Q: The target is a tRNA/rRNA methyltransferase SpoU type domain-containing protein from Gemmatimonadota.

Target sequence: MADTEAPQGIVAVVEPRAWVADDIPLAGERTTALVIDGVQDPGNVGTLIRTAHALGAAGTVVLRGTADTLNPKALRAAMGATFRHPVVPLDDAAFIGWTRRQGVTLWAAAADGVPLHRALSEAGPGRGAGPIAVIVGNEGAGIRPQLNAIAAKRVAIPLAQGAESLNVAVAAGILLFEVTRGR

Starting minibinder: MIRVRFELKDGKTATATIDGDRVILEEEGEEPVSYEKEDFPSKPKDEDQLEAHMRRVFASLGAKVIERL

Computed backbone of the complex, before any changes:
Amino acid sequence: MADTEAPQGIVAVVEPRAWVADDIPLAGERTTALVIDGVQDPGNVGTLIRTAHALGAAGTVVLRGTADTLNPKALRAAMGATFRHPVVPLDDAAFIGWTRRQGVTLWAAAADGVPLHRALSEAGPGRGAGPIAVIVGNEGAGIRPQLNAIAAKRVAIPLAQGAESLNVAVAAGILLFEVTRGR
Amino acid sequence: MIRVRFELKDGKTATATIDGDRVILEEEGEEPVSYEKEDFPSKPKDEDQLEAHMRRVFASLGAKVIERL
């Protein structure tokens, strides 16, 4: 959403109607979604939304501690994706309920997880039939315990020896691309 | 009923209370979260398996057990 200054009229900036989680279109086979847990930098949040949209994720769930997706920096970084891609804030209880109702399999980005190539090999072609959500976490602390508890896989992107970490949006892009391939 | 308390890497505490098929997780600074056993991908069948699951989760986060009741 962009604020507009009309030259001789008033263009009211109205808050978009809030998406609800069930609006995320998970009905197709092999759909994917992104989950953002506690990402505090609005630029990263916007880039995550842009990436999820570009890679064909059906929507993005935003959990507590995450920067406002309508923050001007986040909107700028999303490059319009926020208005084309469902972005749904949920509290933890609502999120856990949503995963159960929708049959969502969670893949958590975690530095100490199973290397991505092995996780993909173990899941096999198509990664199963149901929806998969990739969850990424706080830039420093990672994904909160409440969400790790329900993750089906914890997945690492292998890094060169001595490297510290990837930017969270870069990690999400790699995971979404690989999970989506062959779906 | 089983209660296990964990100390996280940052010094905060979390308590998992396991009662039958339910788990309540109370983390310092967070709202309590409730799970049914069906919420967990490991498909735990009893309180012992629920405890094992929660211990695995917190171990993966670098936490240590500081109390078990």

A: All structures and binding effects here are computational predictions, with no experimental measurements behind them.

Q: What happens with the binder edits E27H, F40I and V57A?

A: Predicted affinity decreases, so the starting design remains the current lead. In that design, binder E27 rests against target P145, F40 against A149 and I150, and V57 against N148 and A149. The candidate has no reliable bound position, so its new contacts are unknown and no single edit can be blamed.

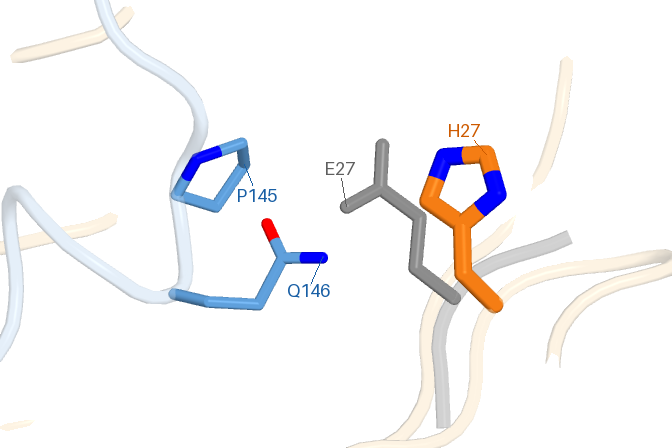
E27H is overlaid on the earlier pose near target P145 and Q146, with the old side chain gray, the new one orange and target residues blue. The close-ups each come from a single predicted structure, whose polar contacts are dashed; the text counts only contacts that most of the models share.

Q: What does A16V do?

A: The modelled interaction gets much stronger, and this candidate becomes the current lead. Neither alanine nor valine at this second-strand position keeps contact with the target. Elsewhere, binder L25 gains contact with target P145, binder M54 meets target A149, and binder E27 forms a hydrogen bond to target Q146. The larger valine may improve the binder's internal packing and so settle its binding face.

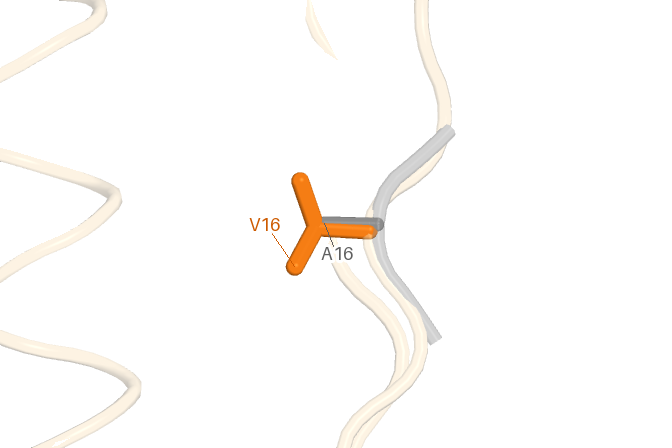
A16V is shown with no target residue close enough to be drawn.

Q: How about E38D, F40L and L50I?

A: This candidate scores above the current lead and replaces it. Binder positions 38, in a loop, and 50, in the helix, have no lasting target contact before or after. Leucine at 40 only grazes target A149 and I150, where phenylalanine sits snugly, while neighbouring binder P41 gains contact with target A151. A smaller residue might let the loop settle differently, but the edits' contributions cannot be separated.

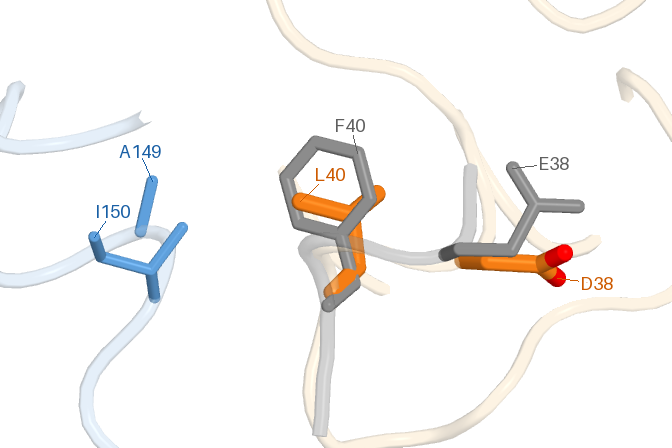
F40L and E38D appear with target A149 and I150.

Q: And E27F?

A: It is predicted to be very harmful and is dropped. On the binder's third strand, E27 lies against target P145 and hydrogen-bonds to Q146. Phenylalanine cannot make that bond, and its ring may be too bulky, though the candidate yields no trustworthy pose to confirm this.

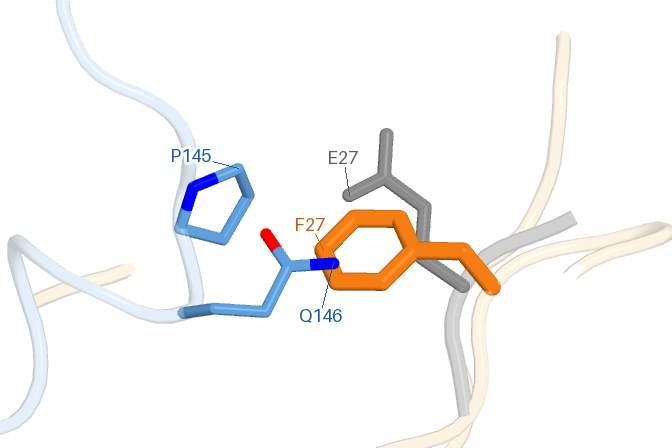
E27F is superimposed on the earlier pose beside target P145 and Q146.

Q: What comes of E36W with V57W?

A: Predicted affinity decreases sharply, leaving the current lead in place. Binder E36 only brushes target R100, whereas V57, in the helix, fits against target N148 and A149. Tryptophan could crowd that patch, but the candidate's placement is uncertain and either edit may contribute.

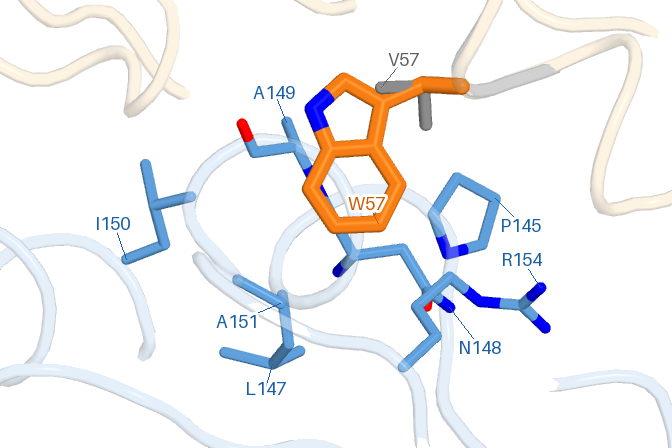
V57W is overlaid on the earlier pose among target residues including P145, N148, A149 and R154.

Q: How do I24V, E27K and F58A fare?

A: The candidate scores far below the current lead. Binder position 24 has no steady target contact either way. K27 lacks glutamate's hydrogen bond and scarcely reaches target Q146. Target P145 loses its contacts with binder positions 25, 27 and 58. Binder E30 also loses its salt bridge to target R144, although it gains a hydrogen bond to Q146, and binder D39 gains packing against target I96 and R100. Uncovering the nonpolar proline ring is a plausible cost.

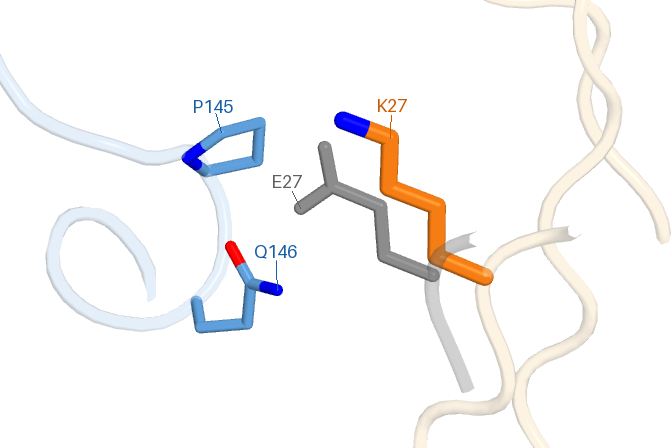
E27K is shown beside target P145 and Q146.

Q: What about E30N?

A: It is predicted to be harmless but brings no clear gain, so E30 stays. This binder loop glutamate forms salt bridges with target R64 and R144 while sitting near the negatively charged target D92. Neutral asparagine hydrogen-bonds to both arginines instead. Lost attraction and relieved repulsion may roughly cancel.

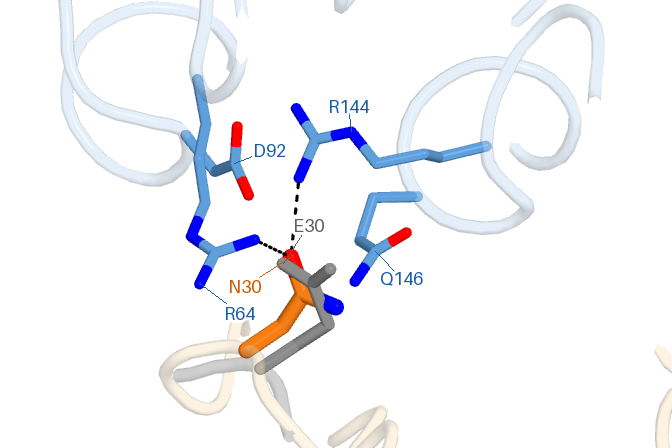
E30N appears with target R64, D92, R144 and Q146.

Q: What is the effect of V33Y, Y35I and P41L?

A: The modelled interaction gets much weaker, and none is kept. In the current lead, V33 on the fourth strand touches target D92, I96 and Q146. Binder Y35 lies against target I96, A149 and I150 and hydrogen-bonds to the Q146 backbone, while binder P41 covers target I150 through A152. The candidate docks differently, with Y33 skimming target L75, R76 and F83, I35 on G80 and F83, and L41 around W19 and F83 through P86. This suggests that the edits together spoil the original fit.

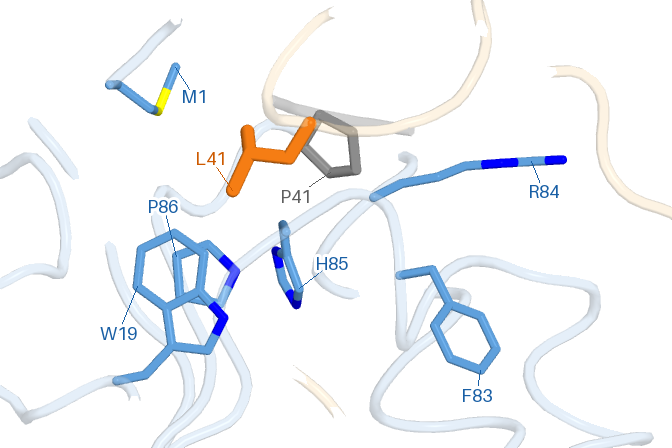
P41L is shown near target W19, F83, R84, H85 and P86, with the old binder laid onto the new pose.

Q: And E36Q with P41V?

A: This pair scores well below the current lead and has no dependable docking position. Binder E36 has only a glancing contact with target R100, while P41 sits against target I150, A151 and A152. Proline's rigid ring may hold the binder loop in shape, although its role is not isolated here.

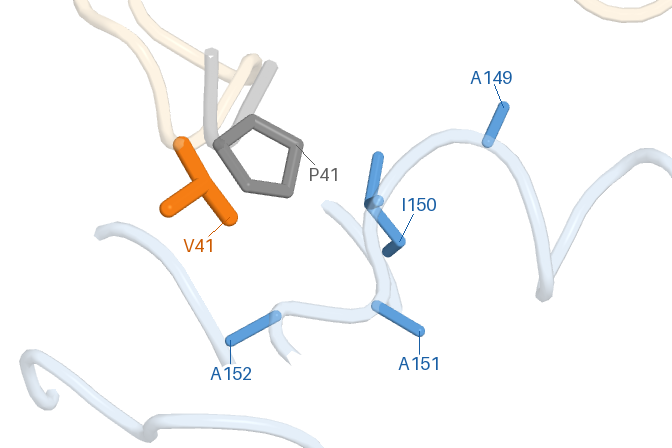
P41V appears with target A149, I150, A151 and A152.

Q: What do L8G and E27K do?

A: Together they are predicted to be very harmful, so the current lead stands. Binder L8 hardly reaches target P145, but flexible glycine could loosen the first strand. Lysine reverses the charge of binder E27, which contacts target P145 and Q146. Without a credible pose for the candidate, both explanations are tentative.

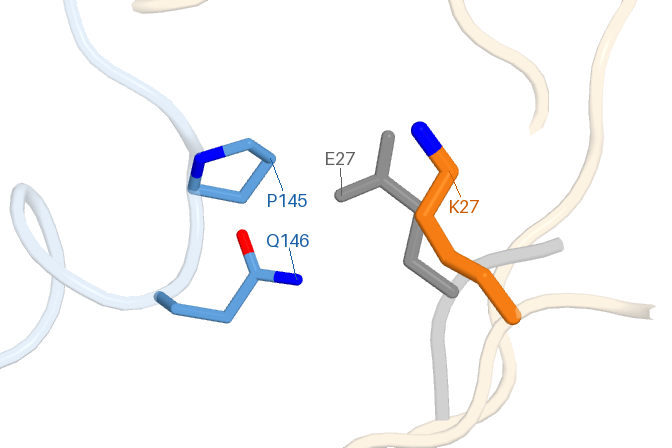
E27K is overlaid on the earlier pose next to target P145 and Q146.

Q: How does the candidate with D39N, F58W and S60V compare?

A: Its predicted affinity decreases greatly, and it is set aside. D39N removes the charge behind a salt bridge to target R100, F58W enlarges a ring resting on target P145, and S60V changes a residue at the fringe of target D112 and R154. No clear bound arrangement emerges to show which matters most.

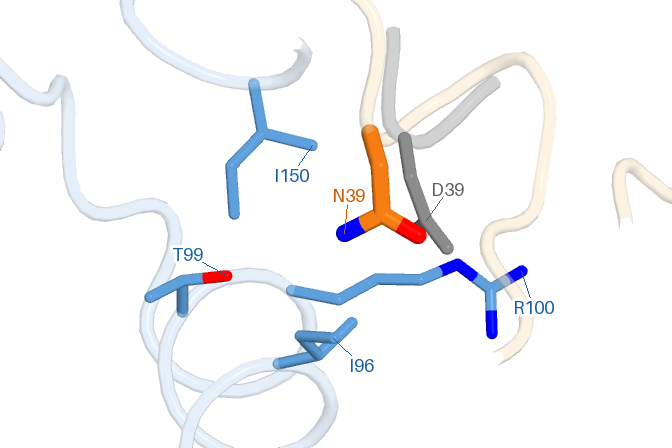
D39N is shown with target I96, T99, R100 and I150.

Q: What happens with V33T and Y35F?

A: The modelled interaction gets far weaker, so neither carries forward. Binder T33 hydrogen-bonds to target Q146 but gives up valine's contacts with D92 and I96. Binder F35, lacking tyrosine's hydroxyl, loses the bond to the target Q146 backbone and the contacts with A149 and I150, keeping only I96. Binder E30 also loses its salt bridge to target R144. A new salt bridge from binder E27 to target R64 and closer packing of binder L40 on target A149 apparently do not compensate.

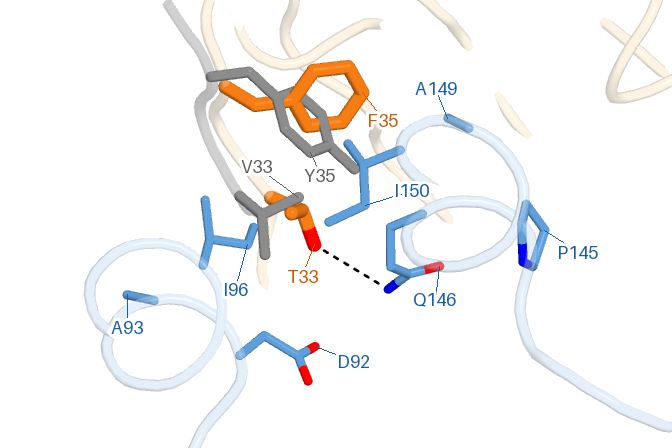
Y35F and V33T appear among target residues including D92, I96, Q146, A149 and I150.

Q: What about E27M?

A: It scores far below the current lead. Methionine keeps the contact with target P145 but loses the hydrogen bond to Q146, which binder E30 now bonds to instead. Binder L25 also slips off target P145. A long side chain without glutamate's polar tip may disturb this patch while offering little in return.

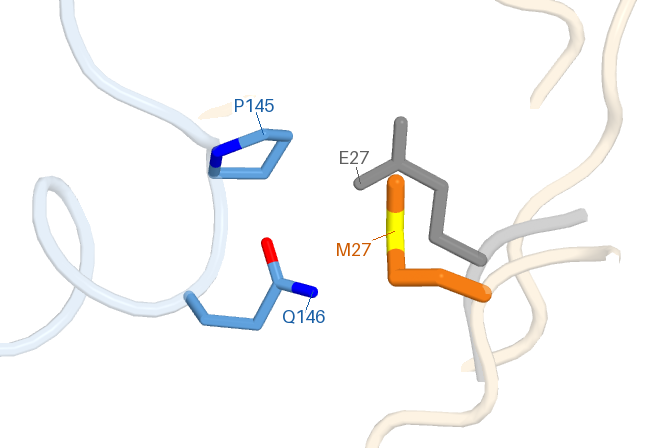
E27M is shown next to target P145 and Q146.

Q: And L40I with S60Y?

A: The pair is predicted to be very harmful and is not retained. Binder L40 lightly touches target A149 and I150, and I40 grazes only A149. Tyrosine at 60 rests on target R154, which serine scarcely reaches, and binder V57 gains contact with target P145. These contacts do not explain so large a loss.

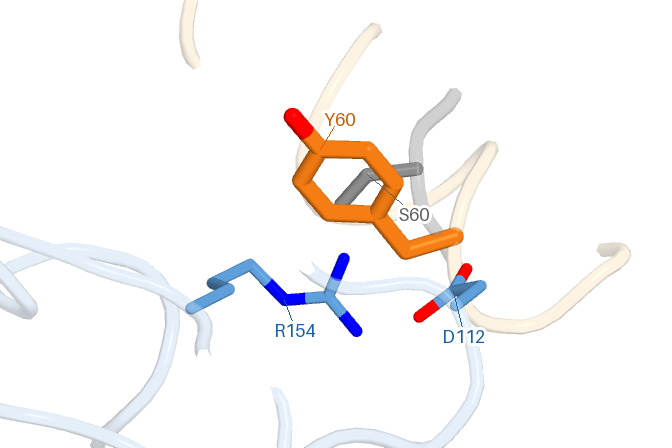
S60Y appears with target D112 and R154.

Q: What is the result of E27V and L69N?

A: Predicted affinity increases, making this candidate the current lead. Valine at 27 sits against target Q146, replacing glutamate's hydrogen bond there and its contact with P145. Binder E30 picks up a hydrogen bond to target Q146, while position 69, on the fifth strand, has no stable target contact in either form. E30 gains that bond with E27M too, so it is unlikely to be the whole reason. Compact valine suits a strand and leaves binder L25 on target P145, which may help, but L69N could also contribute.

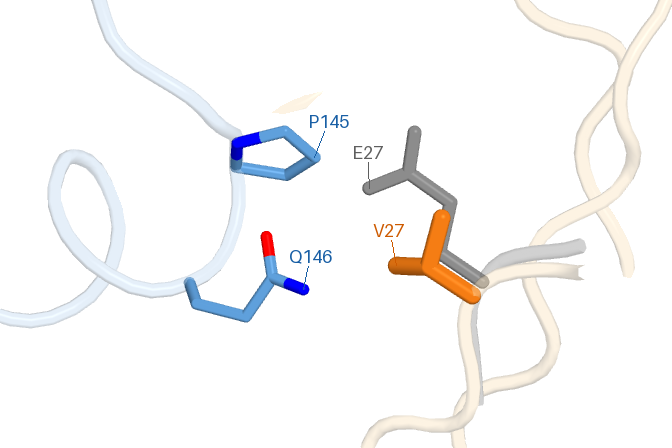
E27V is shown beside target P145 and Q146.

Q: How do E30P and D39G fare?

A: The modelled interaction gets much weaker, and the current lead is unchanged. The edits remove the binder loop charges that pair with target R64, R144 and R100, along with E30's hydrogen bond to target Q146. The candidate adopts another pose, with P30 just brushing target R76 and G39 target R84. Lost polar anchors or altered loop shapes could be responsible.

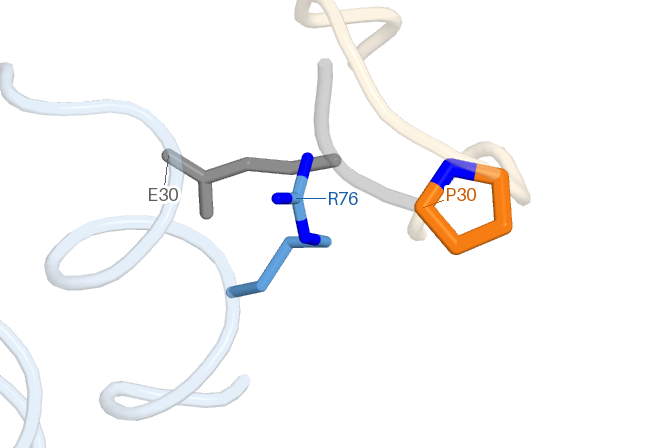
E30P is shown near target R76, with the old binder laid onto the new pose.

Q: Which design comes out best overall?

A: The one carrying A16V, E27V, E38D, F40L, L50I and L69N. It scores far above the starting design, and its interface is predicted with confidence.

Final sequence: MIRVRFELKDGKTATVTIDGDRVILEVEGEEPVSYEKDDLPSKPKDEDQIEAHMRRVFASLGAKVIERN

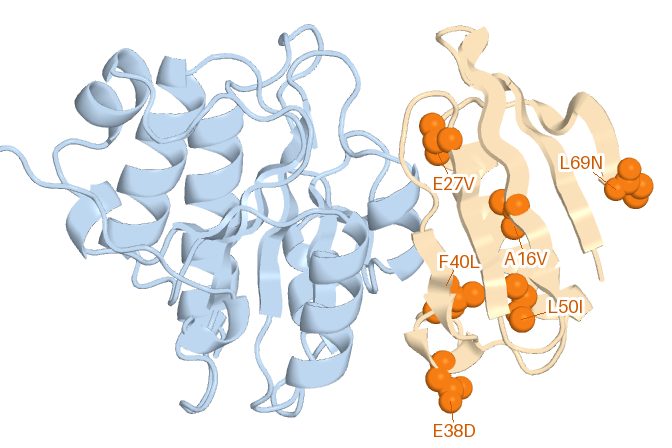
The whole final complex shows the target in pale blue, the binder in pale orange and side chains that differ from the start as orange spheres.

Q: What does this target want from a binder?

A: The predictions favor close, largely nonpolar packing over target I96 and the stretch from P145 to A152. Binder L25, F58 and L61 cover target P145, binder M54 and V57 meet A149, and binder V33, Y35 and P41 extend the surface across I96 and I150 through A152. Binder Y35 and H53 add hydrogen bonds to the target backbone.

Around that patch, the predictions favor partners for the target's arginines: aspartate at binder 39 for R100, and glutamate or asparagine at 30 for R64 and R144. Valine at binder 16 is strongly favored even without steady target contact. Valine at 27 and leucine at 40 belong to favorable combinations, though neither is isolated.

They disfavor phenylalanine or methionine at binder 27. On the less direct evidence of combined edits, they also argue against lysine or histidine there, tryptophan at 57 or 58, alanine at either, replacing V33, Y35 or P41, and stripping the polar side chains from both 30 and 39.